# Nanobody substitutions against a halobacterial output domain

The target is a halobacterial output domain-containing protein from Halomicrobium zhouii, possibly just one domain of it: MLHTQPMERPVDRVLAAVAAAEETDLLSLQPPLGDVVDADALNALVSGSQDRAGADVTVQFTYRGHDVTVGPDGDVELQ

Our starting nanobody is: QVQLQESGGGLVQAGGSLRLSCAASGSTFRIYLMGWYRQAPGKQRELVAHSAKTGMLIYADSVKGRFTISRDNAKNTVYLQMNSLKPEDTAVYYCNAVERFSRDDEEDYWGQGTQVTVSS

A model of the two together, with the target as the first chain:
């Protein structure tokens, strides 16, 4: 069903990308992503320009040893 | 309360570099974001970069790859290394710190601003 691929939240995209890269279950990832980033802020940045920011932004952090980059479109890159 | 002191602004030729510093003092325990906004004449203030206490970094797309934010937690100081400067980077740069108590309970602190002028 085409609607089974909704616009995912950036937090969910990060978790999915890391789980895929490590070939592990998404629910087993530790620590919780929320310990590393502000999940609400990350999700808000990708759903559009933040009123506060006034610009498109890129977010960077390290999670489970991956250097994660999240662009303004919600695209996740791992290194 | 939190007080912010910026330094490092000035006049530089295009292609040059500057390093901004912002030191926080006072009750800094709940600060989770520190960084910079900028405002050019006749324009709205815009984010340049933030550094979260968690290590998350946020960059405006217009400065990504040219600017690097870093933080010294021992000094409660954040730095902005600005490379490959362009005339469009000319603005007053304001240090910003954000305390967060909950999603709906945040408080902002602002520095006085430091002028960065990039000549062509």
């Amino acid at each position: 069903m085409l609607h089974t691929q909704p616009m995912e939240r950036p937090v969910d995209r990060v978790l999915a990308a890391v789980a895929a890269a490590e070939e592990t279950d998404l629910l087993s990832l530790q620590p919780p992503l929320g310990d590393v980033v502000d999940a609400d802020a990350l999700n808000a940045l990708v759903s559009g320009s933040q009123d506060r920011a006034g610009a498109d932004v890129t977010v960077q952090f390290t999670y489970r040893g991956h250097d994660v980059t999240v662009g303004p479109d919600g695209d996740v890159e791992l290194q | 309360q939190v007080q912010l002191q910026e330094s490092g602004g000035g006049l530089v030729q295009a292609g040059g570099s500057l390093r901004l510093s912002c030191a926080a003092s006072g009750s800094t325990f709940r600060i989770y974001l520190m960084g910079w906004y900028r405002q050019a004449p006749g324009k709205q203030r815009e984010l340049v970069a933030h550094s979260a206490k968690t290590g998350m970094l946020i960059y405006a797309d217009s400065v990504k790859g040219r600017f690097t934010i870093s933080r010294d937690n021992a000094k409660n100081t954040v730095y902005l290394q600005m490379n490959s400067l362009k005339p469009e980077d000319t603005a007053v740069y304001y240090c910003n710190a954000v305390e967060r108590f909950s999603r709906d309970d945040e408080e902002d602190y602002w520095g006085q601003g430091t002028q960065v002028t990039v000549s062509s």

The site on the target includes helical residues within G34–L45, a strand from V57 to T62, and nearby loops, notably the one from D51 to D56. Numbering is sequential along each chain, not an antibody scheme, and residues belong to the binder unless identified as the target's. All structures and binding outcomes here are a computer model's predictions, not measurements.

## M56N/R100T

We begin with M56 in CDR2, which rests on target V37, V59 and F61, and R100 in CDR3, which forms a salt bridge with target D38. This design is predicted to bind far worse than the start, and the model cannot place it reliably. Putting a polar amide against hydrophobic residues could be costly, as could removing the charge pair. We cannot separate the two.

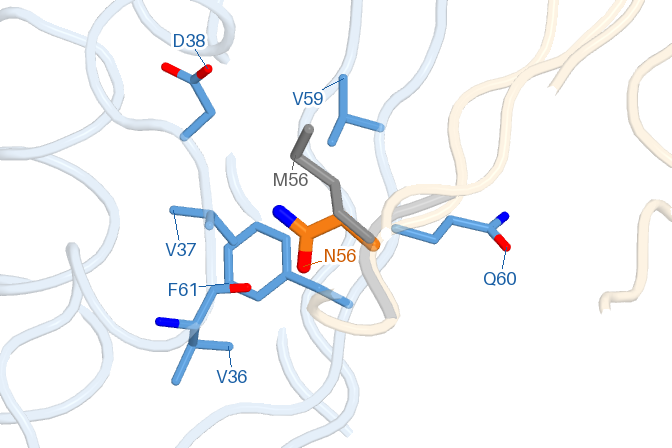
M56N, overlaid on the earlier pose near target V37, V59 and F61, with the old side chain gray, the new one orange and target residues blue. Here and below, any dashes link polar atoms that lie close in one sampled model; the text counts only contacts that most of the models share.

## Y59R/R103H

Y59 in CDR2 makes a backbone hydrogen bond with target T58 and lies against target Q60, while R103 in CDR3 pairs with target D40. Predicted binding is about the same, so we keep the start. R59 retains the backbone bond and hydrogen-bonds to target Q60, and H103 hydrogen-bonds to target D40, though framework K64 leaves target T58. The new polar contacts may roughly replace the old ones.

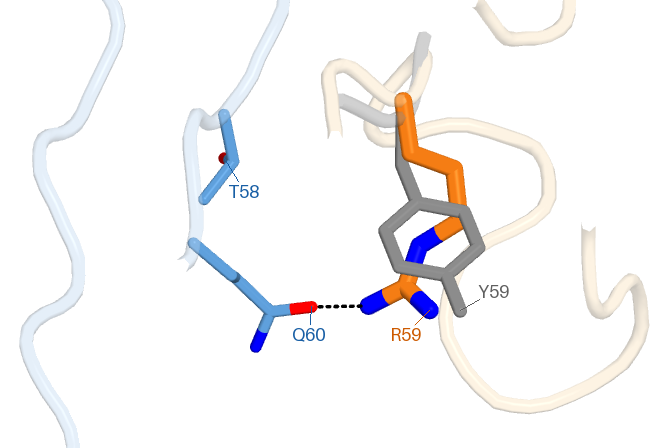
Y59R beside target T58 and Q60.

## T54R/Y59E

T54 in CDR2 only grazes target V36, and Y59 again starts from its contacts with target T58 and Q60. The modelled interaction gets weaker. R54 hydrogen-bonds to the backbone of target G34 and V37, and Y32 and M56 gain packing. However, E59 keeps only its backbone bond, and K64 loses target T58. Added negative charge may suit this acidic target poorly, but either substitution could be responsible.

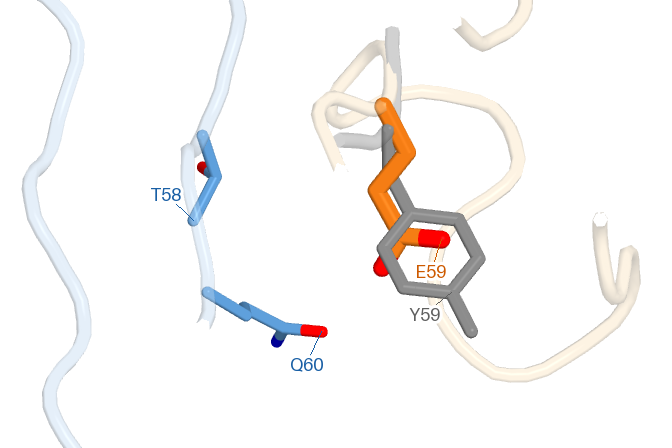
Y59E beside target T58 and Q60.

## T54S

Now the same threonine, at the edge of target V36, loses just a methyl group. The model sees no real change in binding. Serine brushes target V36, V37 and D38 without a firm contact, which suggests that the methyl contributes little.

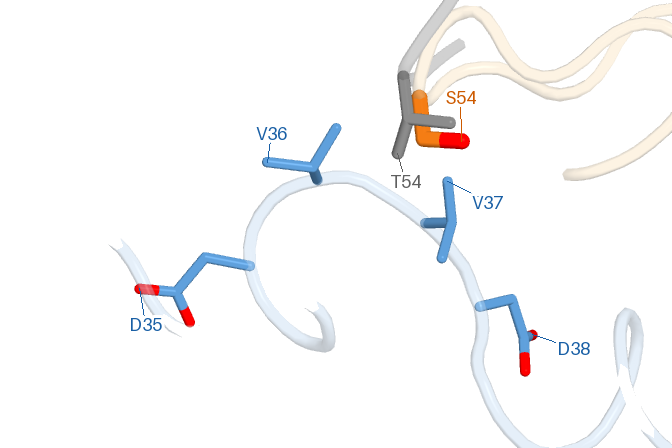
T54S near target D35, V36, V37 and D38.

## Y59H

Here a smaller, polar ring replaces the tyrosine that meets target T58 and Q60. Predicted affinity holds steady. H59 gives up the packing against target Q60 but preserves the backbone bond to target T58. That bond needs no particular side chain, which probably explains the tolerance.

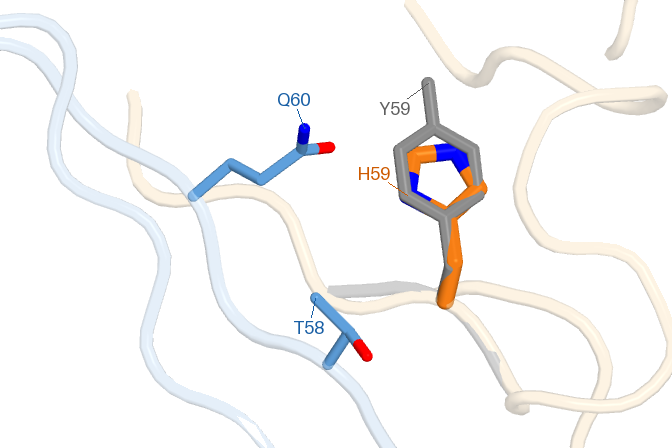
Y59H beside target T58 and Q60.

## M56F/D108Q

We return to M56, on target V37, V59 and F61, and also change D108 in CDR3, the salt-bridge partner of target R52. By the model, this design is much less likely to bind, and no dependable pose emerges. Phenylalanine is hydrophobic, but its rigid ring may not fit where flexible methionine does. Glutamine, meanwhile, removes the charge facing the arginine. Either could account for the loss.

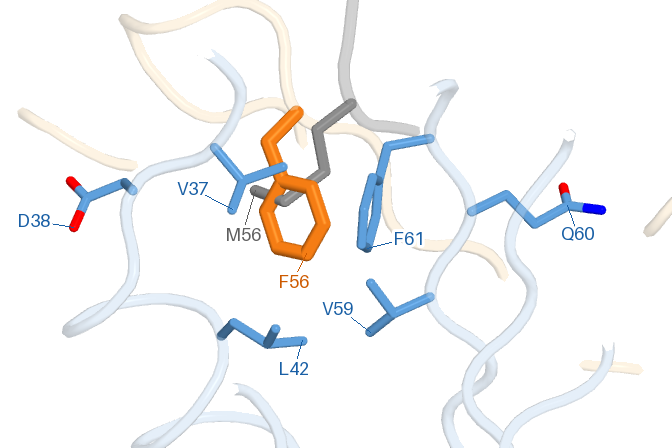
M56F near target V37, L42, V59 and F61.

## E99L

E99 sits in CDR3 and has no lasting contact with the target. With leucine there, predicted binding is essentially unchanged. L99 also stays clear of the target, presumably why its chemistry matters little. Y32 gains a hydrogen bond to target D38 without evident benefit, and the start remains the best design so far.

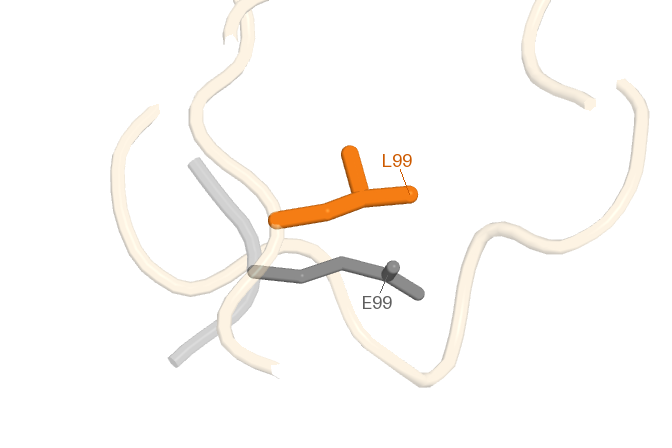
E99L, with no target residue close enough to draw.

## Y32N/Y59F

Y32 in CDR1 barely reaches target D38, and Y59 lies along target T58 and Q60. The pair is predicted to bind more tightly and becomes the best design so far. N32 hydrogen-bonds to target D38, while F59 keeps both of tyrosine's contacts. A short amide may suit that carboxylate better than a bulky ring, although this design alone cannot assign the credit.

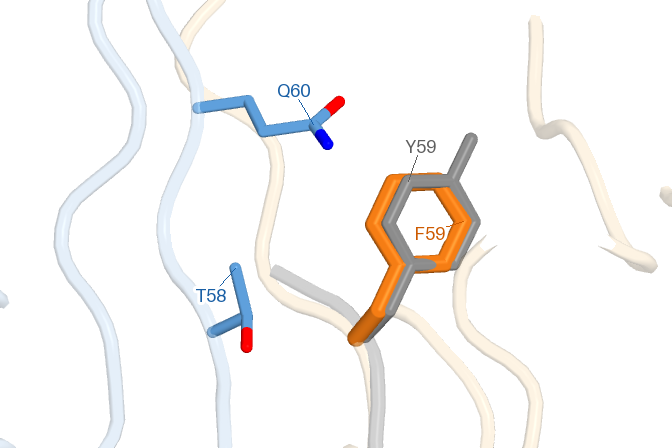
Y59F beside target T58 and Q60.

## T54G

In this new background, T54 hydrogen-bonds to the backbone of target V36. Removing its side chain is expected to enhance affinity, so we carry T54G forward. G54 only skims target V36 and V37, and F59 stops packing against target Q60. The contacts do not explain the gain; perhaps glycine lets CDR2 adopt a more favorable backbone shape.

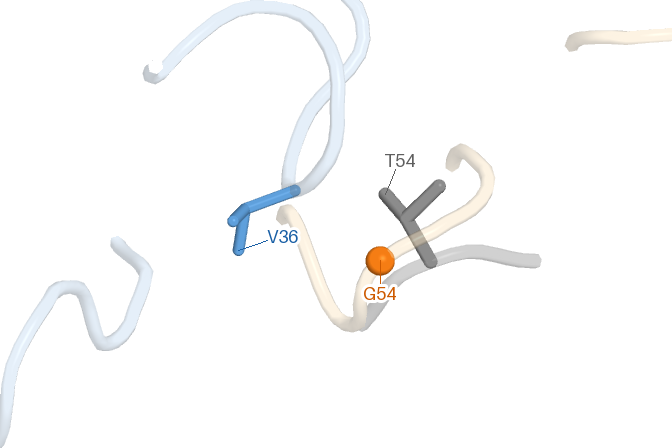
T54G near target V36.

## A52G/F101M

A52 in CDR2 just brushes target D38, whereas F101 in CDR3 lies against target A41, A44, L45 and R52. Binding is predicted to stay about level, and we keep neither substitution. G52 and M101 have no persistent target contacts, but R100 regains its salt bridge with target D38. That bridge, or the glycine, may offset the lost aromatic packing.

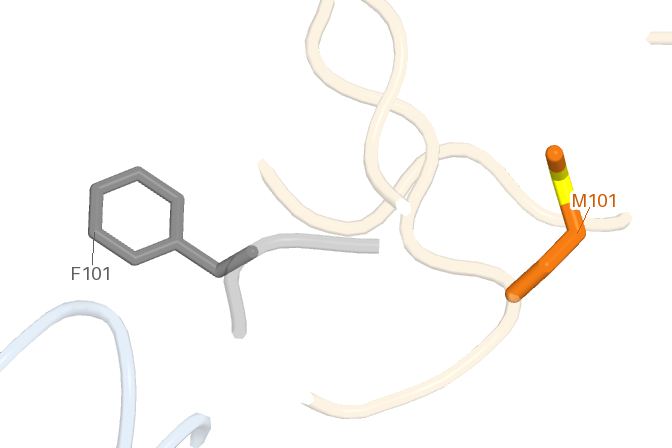
F101M, with the old binder overlaid on the new pose and no target residue close enough to draw.

## K53S/F101Y

K53 in CDR2 lightly touches target V36, V37 and D38, and F101 covers target A41, A44, L45 and R52. The modelled interaction gets much weaker. S53 hydrogen-bonds to target D38, but Y101 holds no stable contact. Its hydroxyl may be unwelcome on that largely hydrophobic patch. Yet methionine also lost these contacts without a net penalty, so removing lysine's charge near an acidic surface may matter too.

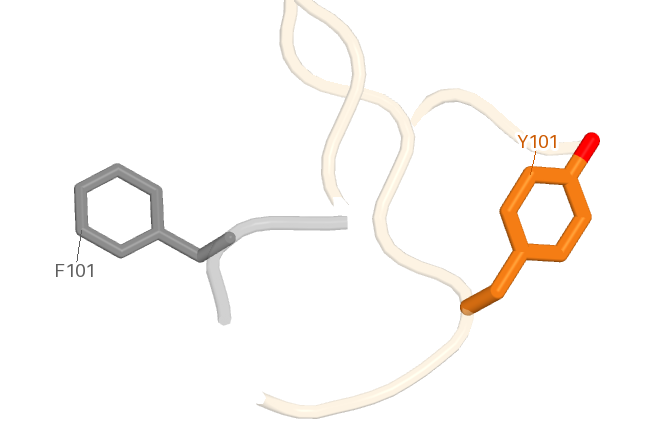
F101Y, with the old binder overlaid on the new pose and no target residue near enough to show.

## F29S/F59Y

F29 in CDR1 makes no regular target contact, and F59 holds the backbone bond to target T58. The model predicts comparable binding, leaving the best design so far in place. S29 remains off the interface and Y59 keeps the bond, so neither side chain seems to do much here.

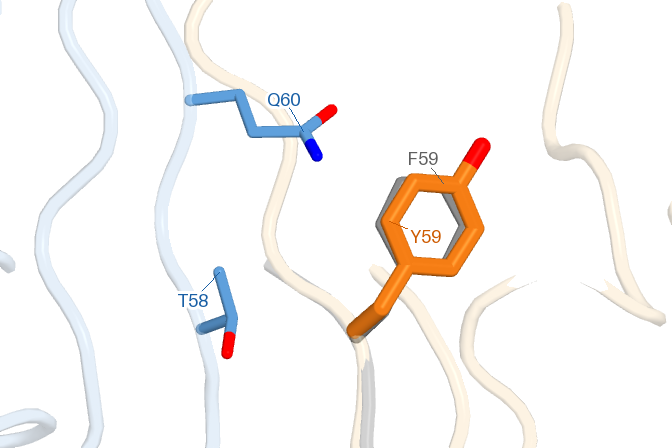
F59Y beside target T58 and Q60.

## D108W

This time D108, paired with target R52, changes alone. Tryptophan is expected to reduce affinity sharply. W108 finds no lasting partner, framework L47 loses its backbone bond and packing with target A53, and F101 leaves target A41. Renewed contacts from F59 to target Q60 and R100 to target D38 do not compensate. The salt bridge likely helps anchor that target loop, though tryptophan's bulk may also be disruptive.

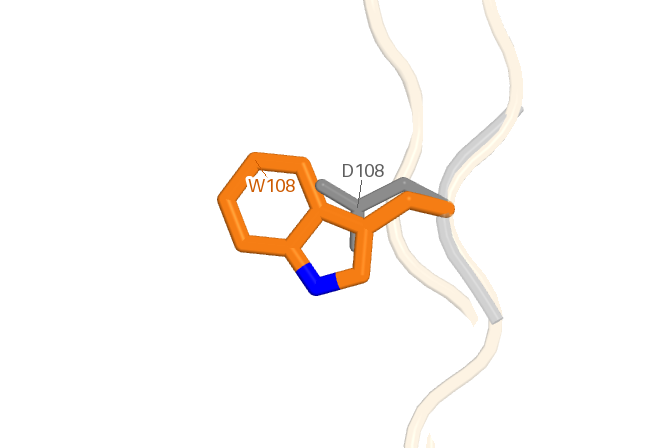
D108W, with the old binder overlaid on the new pose and no target residue within drawing range.

## A52R

Next, a long, positive side chain replaces the alanine that grazes target D38. This design is predicted to bind more weakly. The new arginine does form a salt bridge with target D38, and F59 regains target Q60, but F101 comes away from target A41, L45 and R52. Accommodating arginine apparently costs more packing than its charge pair is worth.

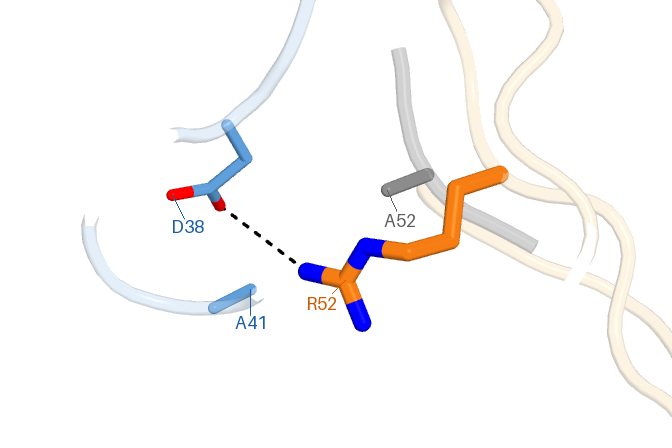
A52R near target D38 and A41.

## G54V/F101L

G54 skirts target V36 and V37, while F101 sits on target A41, A44, L45 and R52. The model rates this design less likely to bind. V54 adds no firm contact and L101 has none, although F59 and R100 recover target Q60 and D38, respectively. Valine is branched like the earlier threonine and may undo glycine's benefit; the lost ring could contribute as well.

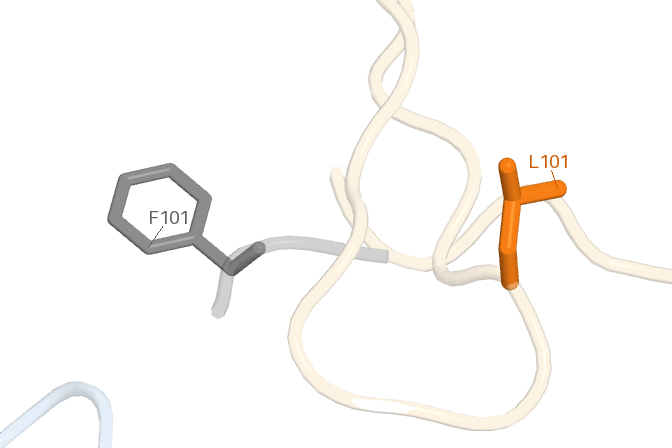
F101L, with the old binder overlaid on the new pose and no target residue close enough to appear.

## A52G/G55D

Both positions are in CDR2, with A52 just reaching target D38 and G55 just reaching target Q60 and F61. The modelled interaction gets stronger, making this the best design so far. G52 has no steady contact, but D55 rests against target F61 and T62 and hydrogen-bonds to both the backbone and side chain of the latter. K53 gains packing on target D35 and V36, and F101 on target D40, while M56 leaves target F61. Aspartate's bonds are a plausible cause, but glycine may help the loop settle.

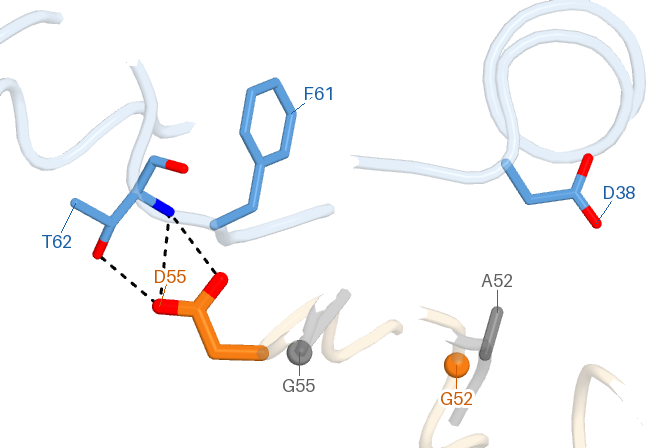
G55D and A52G near target D38, F61 and T62.

## K53L/M56Y

K53 now hydrogen-bonds to the backbone of target G34 and lies along target D35, V36 and V37. M56 nestles among target V37, D38, A41, L42 and V59. The resulting design is predicted to bind far worse. L53 loses hold of the target, and Y56 contacts target V37, D38 and F61 instead. D55 loses target F61 and its bond to the target T62 backbone, and L47 leaves target L45. The ring may unseat CDR2, and leucine cannot supply lysine's side-chain bond; their shares are unknown.

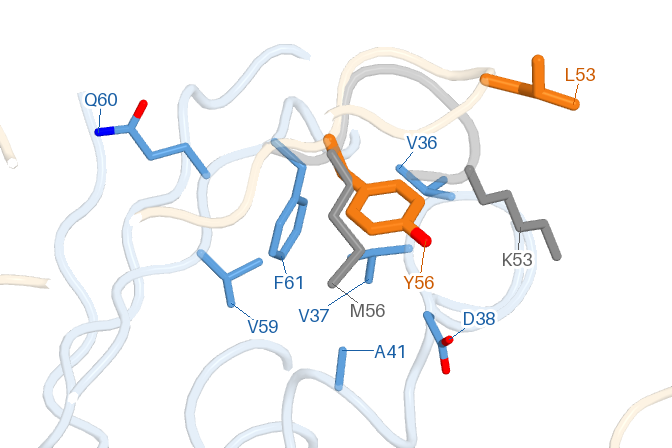
M56Y and K53L near target V36, V37, D38, A41, V59 and F61.

## F59Y

Here F59, bonded through its backbone to target T58, alone reverts to tyrosine. Predicted affinity hardly moves, and we retain phenylalanine. Y59 makes the same bond, so the hydroxyl seems unimportant. This suggests that Y32N supplied the earlier gain, though the background has since changed.

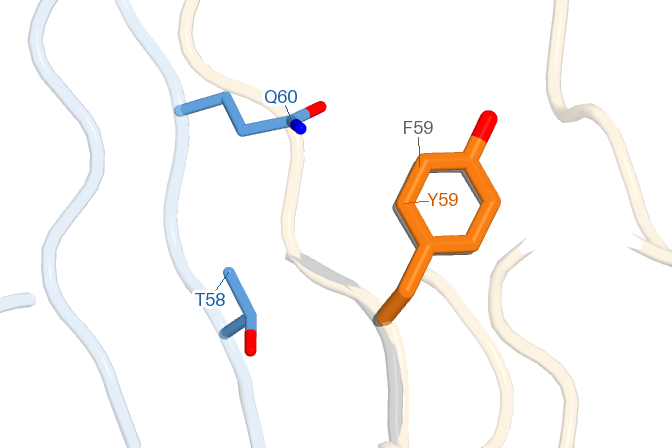
F59Y beside target T58 and Q60.

## What this target wants from a binder

The best design overall carries Y32N/A52G/T54G/G55D/Y59F. It is predicted to bind far better than the start, with a confidently modelled interface: QVQLQESGGGLVQAGGSLRLSCAASGSTFRINLMGWYRQAPGKQRELVAHSGKGDMLIFADSVKGRFTISRDNAKNTVYLQMNSLKPEDTAVYYCNAVERFSRDDEEDYWGQGTQVTVSS

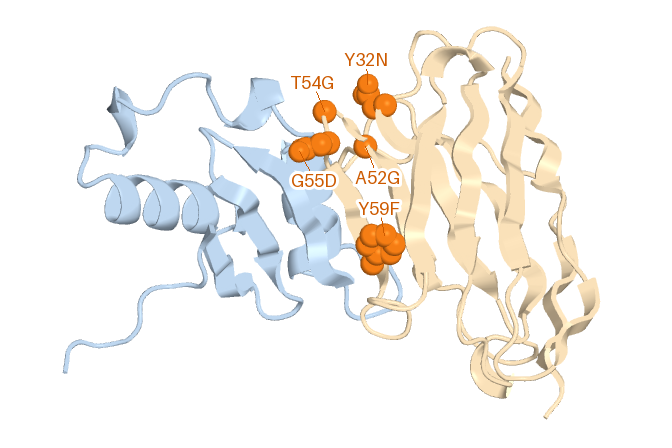
The final complex, with the target pale blue, the binder pale orange and side chains that differ from the start as orange spheres.

The predictions favor a CDR2 that runs along the target's strand. L57 and F59 make backbone bonds to target Q60 and T58, and framework D61 continues the pattern with target D56. Position 59 accepts several side chains. M56 and I58 provide hydrophobic packing around target V37, L42, L45, V57 and V59. Flexible methionine looks preferable at 56, although every replacement came with another substitution.

Around this core, the model favors glycine at 54 and glycine at 52 together with a hydrogen-bonding aspartate at 55. Lysine appears to suit position 53, beside target G34–V37. Asparagine is a reasonable choice at 32, though its bond to target D38 is not among the final contacts.

The target's R52–A53 loop is held by framework Y37 and L47 and by D108, whose negative charge is worth preserving. F101 covers target A41 and L45 and also reaches target R52. No replacement keeps that packing, though methionine is tolerated alongside A52G.

The predictions argue against bulk at 52 and 108 and, less conclusively, against larger residues at 54 and aromatic or polar ones at 56. A new salt bridge or hydrogen bond appears useful only if the surrounding contacts largely survive.